# Editing a minibinder against bacterial shikimate kinase

The site on bacterial shikimate kinase poses a mixed chemical problem. Nonpolar patches lie among charged side chains and loops with exposed backbone, so a binder has to cover hydrophobic surface without burying polar groups that lack a partner. The starting design is a 75-residue minibinder.

Target sequence: MILKLKRTPGIYVVGFMGAGKSTVGRHLAHHLGWSFFDSDEEIERAEKASIASIFEERGEAEFRRIETEIIRQHVGWIERGRPAVLALGGGAYAQPANRQLLENNGITVWLDCPFELVQQRVAQATHRPLARDPEAFAALYHARRADYGRAAVQVVIESDDPDVTVGAILGHPEFR

Starting binder: MAKLFTFEELKEVVKSGDPQYVNMVIFKKDENGKPIPVRDLNMRVDEKELKILERIVEKFPDPEGVYFVLIPKDQ

The predicted pose of the binder on its target:
């Protein structure tokens, strides 16, 4: 399969929790014969510490600086001709500095998972109903759509099969 | 329906010993008292991380505005 890219050989997968960014990203990278990276895993690898401990010990501002530096490093490798898929962790694409790094350095892909499917995928606890606000989770989902909507490519998730989603990504005009 | 877990509720889930993958979300209230999500980040949490998370929650001005969503691995 010959993939035509208009920019560097990078695909940056973004989306709300439950969208399957790492699963779809791994399958996409495998299909292309490219490397796959998850930004949260790369942060923990580089810092030799959990994200929780980074945040607790060094604060949010330093965590976000590290996050941006990890993204910059991977973008730099891709610009030098190392093809990769990078899945972005929660909150990463909401950061303007991170979006700026990705904007002209490959293709950003939003895995747009419908709210109902997100709920199915993240609903786990069954015996402790919290009267605290189902509207609050919906508010988070909708607040993040403005950020994800900045991506160059939007793919609506219609299947639990990641290979169906990979097919939809590669069928998008940006990849022809 | 997706559920926002408090830290105390998360502790009970993690006591099983298996790692949990969570999105920690922080809310603030607007002028009308409506919760607005202002920050979120993903993290992996096991029993060791619970002590760290307790300290994180306690340092926010409104610890009751900090919640967790359990997400499946690789989601």
């Amino acid at each position: 399969m010959i993939l035509k890219l208009k920019r560097t050989p990078g695909i940056y997968v973004v989306g709300f929790m439950g969208a399957g960014k790492s699963t779809v990203g791994r399958h996409l990278a495998h299909h292309l014969g490219w490397s796959f990276f998850d930004s949260d895993e790369e942060i923990e690898r580089a810092e030799k510490a959990s994200i929780a401990s980074i945040f607790e010990e060094r604060g949010e501002a330093e965590f976000r600086r590290i996050e941006t530096e990890i993204i910059r490093q991977h973008v730099g490798w891709i610009e030098r001709g190392r093809p990769a898929v990078l899945a972005l962790g929660g909150g990463a694409y909401a950061q303007p500095a991170n979006r700026q790094l990705l904007e002209n350095n490959g293709i950003t892909v939003w895995l747009d998972c419908p709210f109902e499917l997100v709920q199915q995928r993240v609903a786990q606890a069954t015996h402790r109903p919290l009267a605290r606000d189902p509207e609050a989770f919906a508010a988070l989902y909708h607040a993040r759509r403005a950020d994800y909507g900045r991506a160059a490519v939007q793919v609506v998730i219609e299947s639990d099969d990641p290979d169906v989603t990979v097919g939809a990504i590669l069928g998008h005009p940006e990849f022809r | 329906m997706a559920k926002l877990f408090t830290f105390e509720e998360l502790k009970e889930v993690v006591k099983s010993g298996d790692p949990q993958y969570v999105n920690m979300v922080i809310f603030k209230k607007d002028e009308n008292g409506k919760p607005i999500p202002v920050r979120d980040l993903n993290m992996r949490v096991d029993e060791k991380e619970l002590k760290i998370l307790e300290r994180i929650v306690e340092k926010f001005p409104d610890p009751e505005g900090v919640y967790f969503v359990l997400i499946p691995k690789d989601q």

All structures and binding outcomes here come from computed predictions of the interface, and none is measured. Each round edits the parent sequence, the best design so far, and is compared with it. Edited positions always belong to the binder.

## The terminal loops and the face over target F55

Round 1 makes T6→F, which is predicted to be neutral. The threonine, in the N-terminal loop, has no steady contact, whereas the phenylalanine rests against target L130 and R132. At the other end of the binder, Q75 loses a backbone hydrogen bond to target G18, and D74 no longer sits near the like-charged target E41. These shifts may offset one another, and the parent sequence stays.

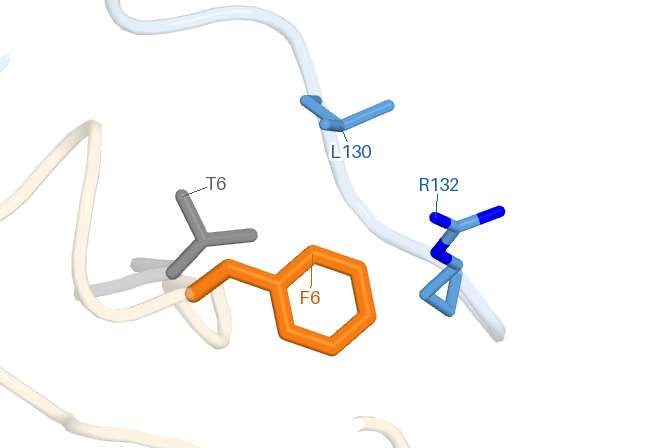
T6→F beside target L130 and R132, with the old side chain in gray, the new one in orange and target residues in blue. Each close-up shows one of several predicted models, with close polar atoms joined by dashes; only those that persist from model to model count as bonds in the text.

Round 2 combines E12→Q with M24→K, and the pair ranks far worse. The variant cannot be placed on the target with confidence. In the parent sequence, E12 of helix 1 makes no lasting contact, while M24 of strand 1 lies against target F55. Putting a charge on that nonpolar contact is the likelier cost, although the edits are not separated.

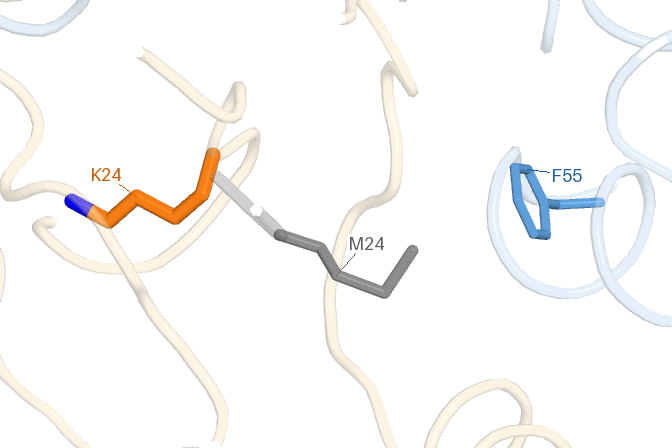
M24→K near target F55, with the variant laid onto the earlier design's pose.

Round 3 tests P72→L, which comes out about level in the prediction. The proline in the C-terminal loop touches target R121, and the leucine finds no stable partner. That contact appears dispensable in this setting, and the parent sequence is unchanged.

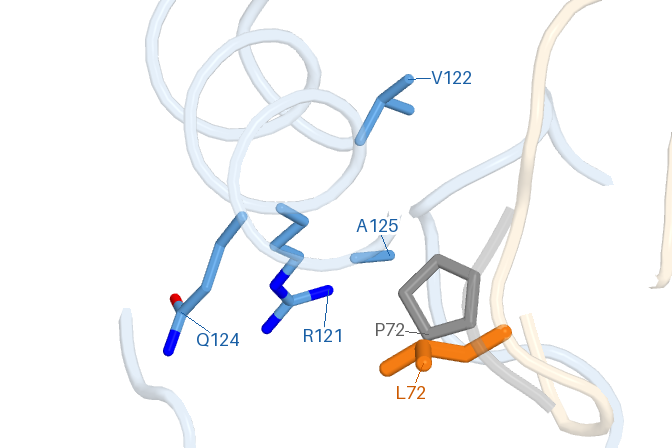
P72→L with target R121, V122, Q124 and A125.

In round 4, L4→Y and I56→Q together are predicted to be strongly deleterious. No reliable pose emerges. L4 in the N-terminal loop originally meets target A136, and I56 in helix 2 covers target A52, F55 and E56. A bulkier ring may fit the first site poorly, and a polar amide may be a weak substitute at the second.

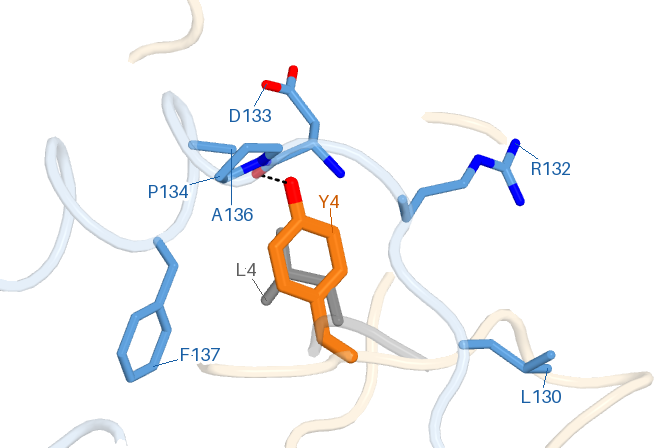
L4→Y with target L130, R132, D133, P134, A136 and F137.

Round 5 pairs M24→Y with E49→T and comes out far behind in the prediction, again with an uncertain pose. The edits replace the methionine on target F55 and the helix 2 glutamate that hydrogen-bonds to target S50. Tyrosine is more rigid than methionine, and threonine has less reach than glutamate, so either could disturb the fit.

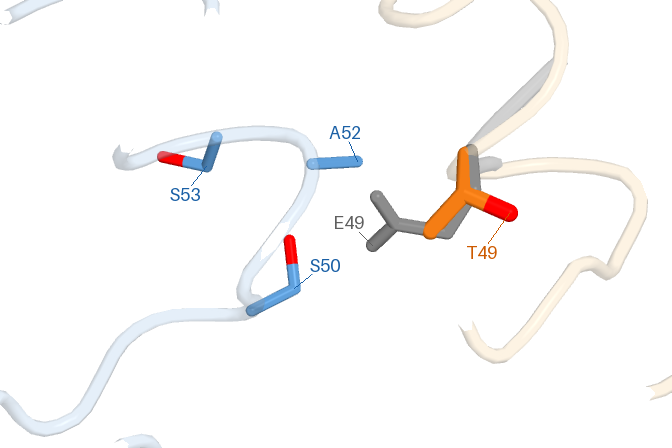
E49→T with target S50, A52 and S53.

## The strands and helix 2

Round 6 introduces E12→L and P37→M, with no appreciable change in predicted binding. Position 12 remains clear of the target. On strand 2, the proline contacts target A139 and L140, while the longer methionine contacts L140 and R144. One nonpolar contact seems to stand in for another, and neither edit is kept.

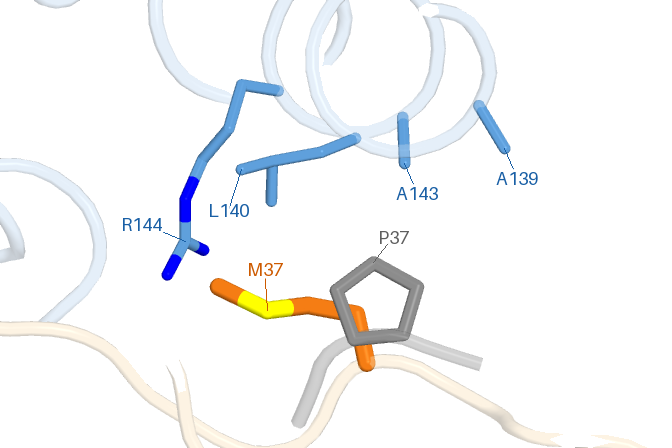
P37→M with target A139, L140, A143 and R144.

Round 7, N23→H with E49→R, is predicted to diminish binding. On strand 1, histidine keeps the asparagine's contact with target M17 and also reaches target G90. Arginine still lies against target S50 but lacks the glutamate's hydrogen bond. That loss may outweigh the added packing, which also includes binder P35 on target A136, but neither edit is tested alone.

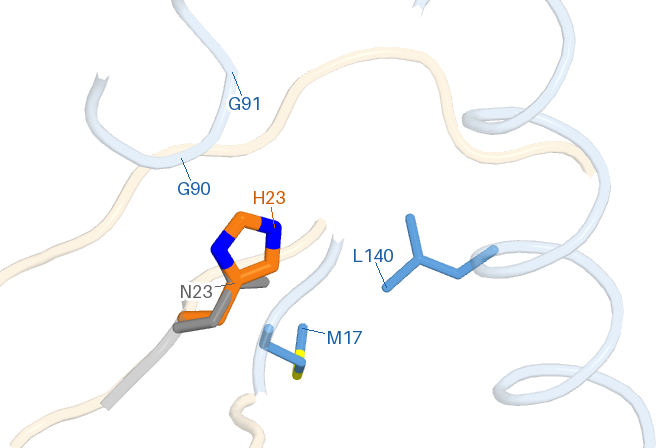
N23→H with target M17, G90, G91 and L140.

Round 8 makes N42→Q and I56→K, and the variant ranks worse. Glutamine on strand 2 settles against target G90, which the asparagine only grazes. Lysine retains target F55 and E56 but loses A52, and neighboring binder residues I52 and R55 also shed packing contacts. A new salt bridge from binder E9 to target R132 does not rescue the variant. Together with round 4, this suggests that position 56 suits a nonpolar side chain.

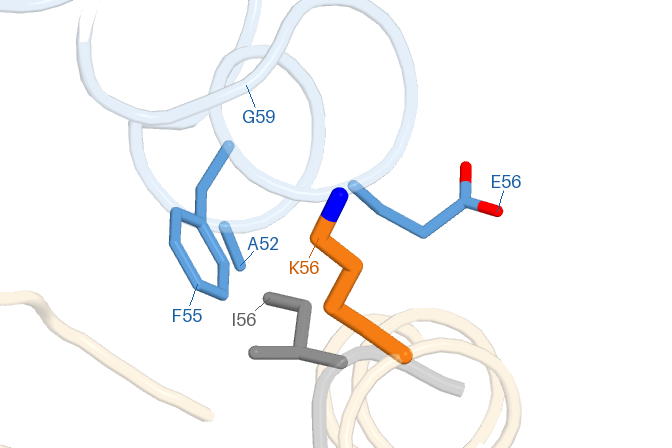
I56→K with target A52, F55, E56 and G59.

In round 9, the single edit L70→D is predicted to be deleterious. The leucine on strand 3 only brushes target V122, and the aspartate variant has no dependable pose. So slight a contact does not explain the result. Leucine may instead support the strand itself, since aspartate generally favors that conformation less.

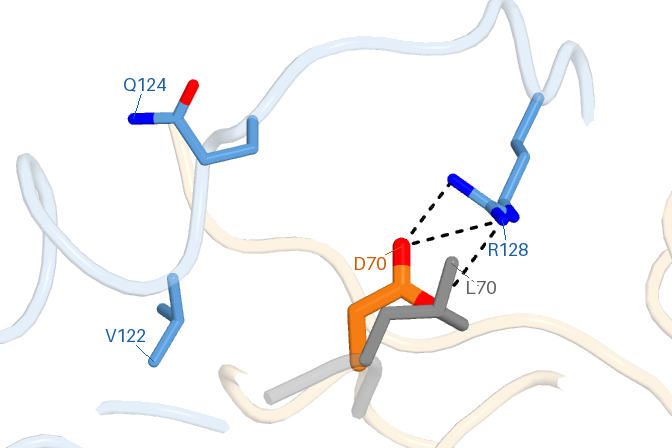
L70→D with target V122, Q124 and R128.

## The chain ends and the edge of strand 2

Round 10 applies M1→E and Q75→S, which are predicted to be beneficial. The first residue leaves target P134 and forms a hydrogen bond to target Q124 through backbone. The terminal glutamine's bonds to target G18 and G20 give way to serine's bonds to G18 and K21. A small polar residue plausibly suits this glycine-rich phosphate-binding loop, though the gain belongs to the pair. Both edits enter the parent sequence.

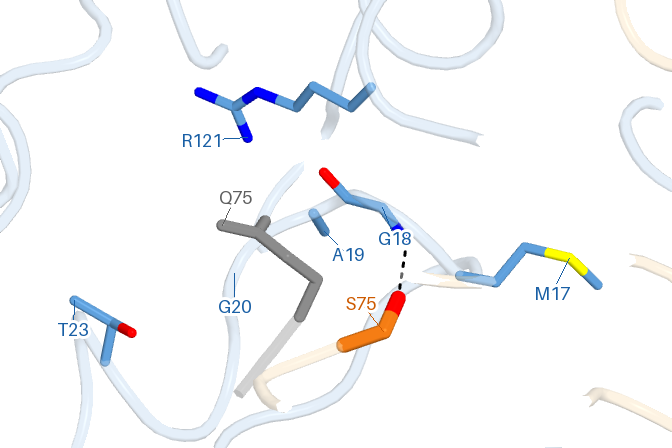
Q75→S with target M17, G18, A19, G20, T23 and R121.

Round 11 tries P72→I, which comes out behind in the prediction. The proline now packs against target R121 and V122, whereas isoleucine only skims R121 and Q124. Binder S75 loses its hydrogen bond to target G18 and binder K59 loses one to target E56, although binder K73 gains a salt bridge to target E41. Leucine was tolerated here in an earlier parent sequence, so the cost may reflect isoleucine's branching near the backbone or the altered tail.

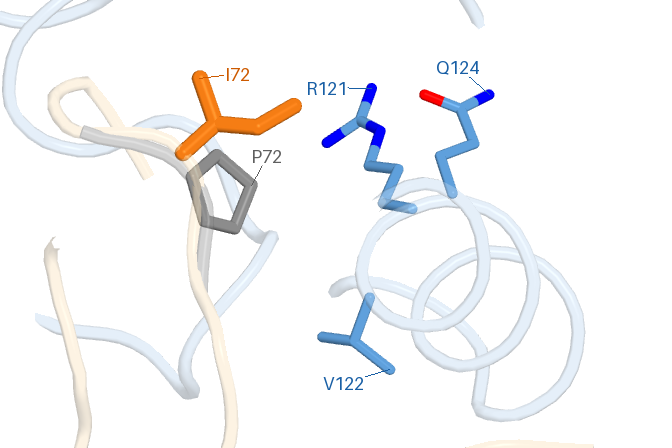
P72→I with target R121, V122 and Q124.

Round 12 makes P35→L, and it is predicted to boost binding. The proline on strand 2 scarcely reaches target D133, while leucine packs against target A136. Binder E49 also gains packing on target S50 and A52, though binder K59 loses its hydrogen bond to target E56. The longer side chain probably extends the nonpolar cover that binder L4 and F27 give to A136. The edit is carried forward.

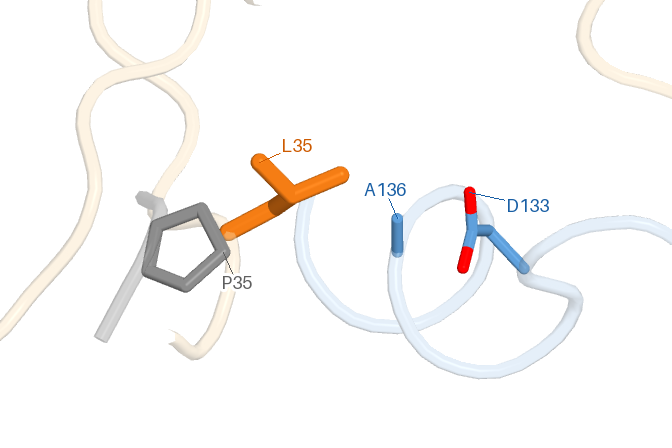
P35→L with target D133 and A136.

Round 13 combines P72→V and D74→E, and the result ranks worse. Valine packs on target A125, replacing the proline's now faint contacts with R121 and V122. Glutamate loses the aspartate's hydrogen bond to target T23 and lies only loosely by S22, T23 and R26. Binder K3 also comes near the like-charged target R132. The longer acid may fit poorly, but valine shares isoleucine's branching and could also contribute.

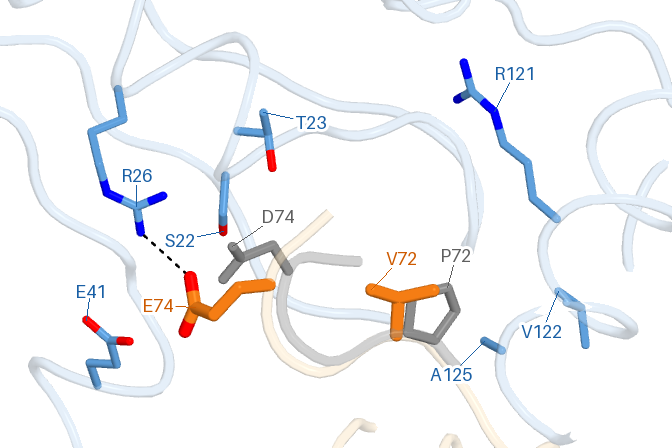
D74→E and P72→V with target S22, T23, R26, E41, R121, V122 and A125.

## Charged positions and target residues 119–132

In round 14, N23→D with R55→E is predicted to diminish binding sharply. Aspartate preserves the contact with target M17, though it brings a charge to a nonpolar neighbor. On helix 2, the arginine's salt bridge to target E56 is replaced by two acids in close proximity. Repulsion is the most direct explanation, but the share of each edit is unknown.

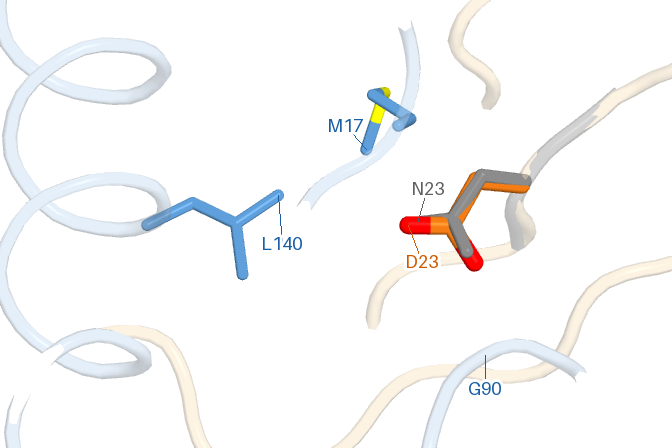
N23→D with target M17, G90 and L140.

Round 15 introduces K3→E and D74→G, and the pair comes out ahead in the prediction. Lysine rests on target P129, whereas glutamate hydrogen-bonds to target Q119 and packs against V122 and F137. Binder A2 trades target F137 for a backbone bond with target A125, and binder F5 gains target A123 and A125. In the tail, glycine exchanges the aspartate's hydrogen bond to target T23 for backbone-to-backbone bonds with K21, S22 and T23. Lacking a side chain probably lets it approach more closely. Either end may supply the gain, and both edits join the parent sequence.

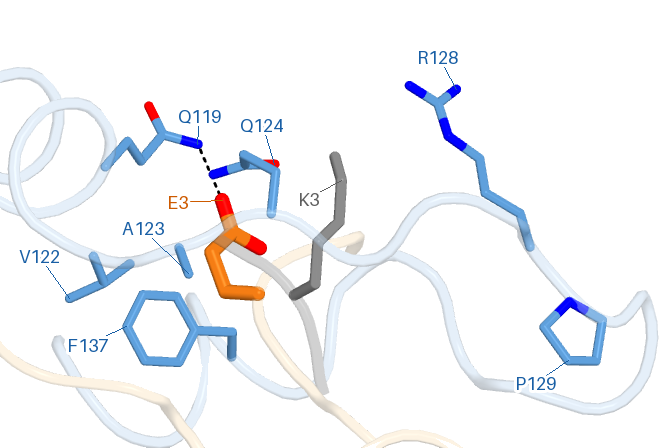
K3→E with target Q119, V122, A123, Q124, R128, P129 and F137.

Round 16 tests L70→F, which is predicted to be deleterious. Leucine now packs on target A123 and shares a backbone hydrogen bond with it, while phenylalanine contacts target A125 and T126 instead. Binder A2 loses its bond to A125, and binder F5 slips off target A123 and Q124. The ring appears to upset this arrangement. With round 9, the result suggests that both shape and nonpolar character matter here.

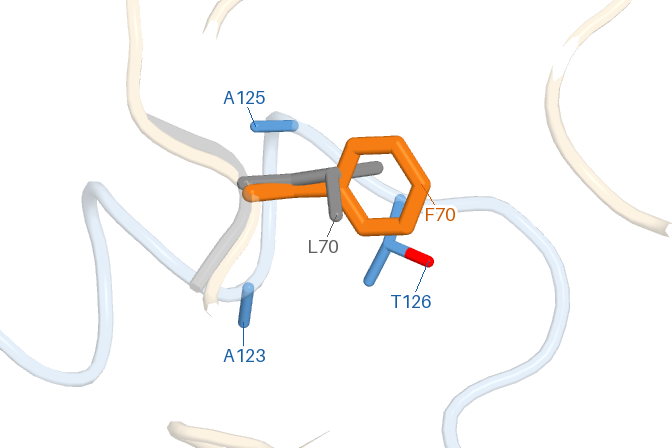
L70→F with target A123, A125 and T126.

Round 17 pairs E9→I with R39→Y and ranks far worse. On helix 1, isoleucine gains packing on target L130 but gives up the salt bridge to target R132. On strand 2, tyrosine lies against target F55 and E60 but lacks arginine's salt bridge to E60. Binder A2 and E3 also lose their hydrogen bonds. Added nonpolar contact seems a poor exchange for these charge pairs, whose separate values are unresolved.

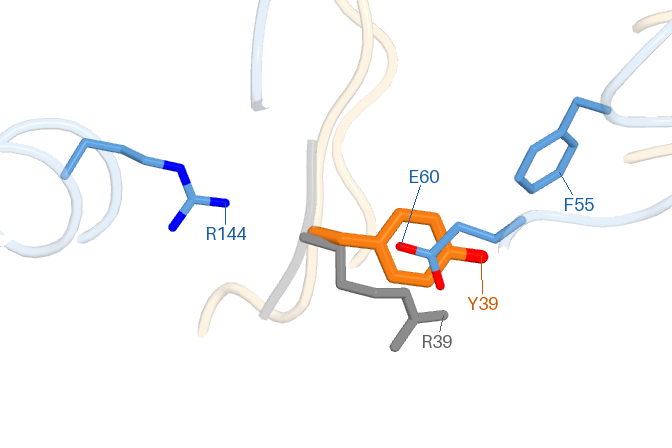
R39→Y with target F55, E60 and R144.

Round 18 makes D40→G and Y67→F, and the variant falls far behind in the prediction. Glycine on strand 2 keeps the backbone hydrogen bond to target R64 but cannot form the aspartate's salt bridge to target R144, and it may loosen the strand. On strand 3, phenylalanine has only a marginal contact with target R132, against which tyrosine packs. Several N-terminal contacts disappear as well. Either edit could contribute, and the parent sequence stays.

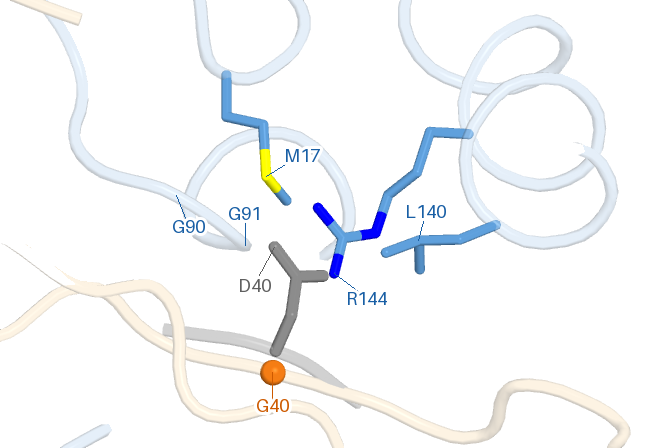
D40→G with target M17, G90, G91, L140 and R144.

## What the target asks of a binder

The best design overall is the round 15 variant, carrying M1→E, K3→E, P35→L, D74→G and Q75→S. It ranks far better than the starting design, and its predicted interface is confident.

Final binder: EAELFTFEELKEVVKSGDPQYVNMVIFKKDENGKLIPVRDLNMRVDEKELKILERIVEKFPDPEGVYFVLIPKGS

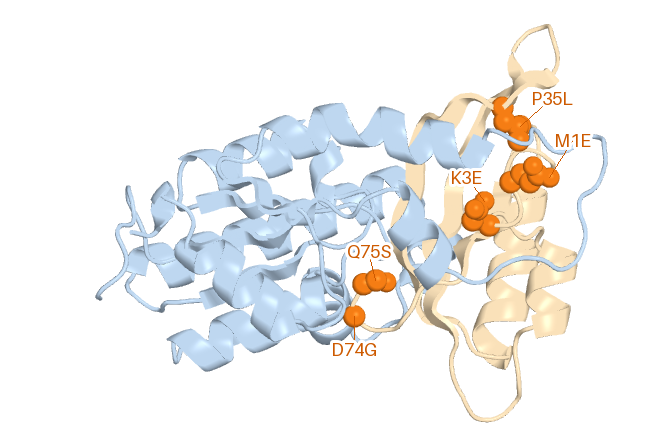
The final complex, with the target in pale blue, the binder in pale orange and side chains that differ from the start as orange spheres.

The predictions favor nonpolar cover over two regions. Binder M24, L41, M43, I56 and F60 surround target F55, while binder L4, V25, F27, L35 and P37 cover the helix bearing target A136 and L140. Leucine outperforms proline at binder position 35, and it outperforms both aspartate and phenylalanine at position 70, beside target A123.

Around these patches, the favored design matches charges. Binder R39 pairs with target E60, and binder R55 and K59 with target E56. Binder E1, E9 and D40 pair with target R128, R132 and R144, respectively. Hydrogen bonds from binder E3 to target Q119 and from binder E49 to target S50 add to this polar rim. In the tail, the predictions favor small residues, G74 and S75, whose backbone meets target residues 20–23.

The changes to avoid, on these predictions, are polar or charged replacements at binder positions 24 and 56, an acid facing target E56, isoleucine or valine at position 72, and the loss of salt bridges, even in exchange for more packing. Most of these preferences rest on paired edits, so they are less certain than those from single edits at positions 35, 70 and 72.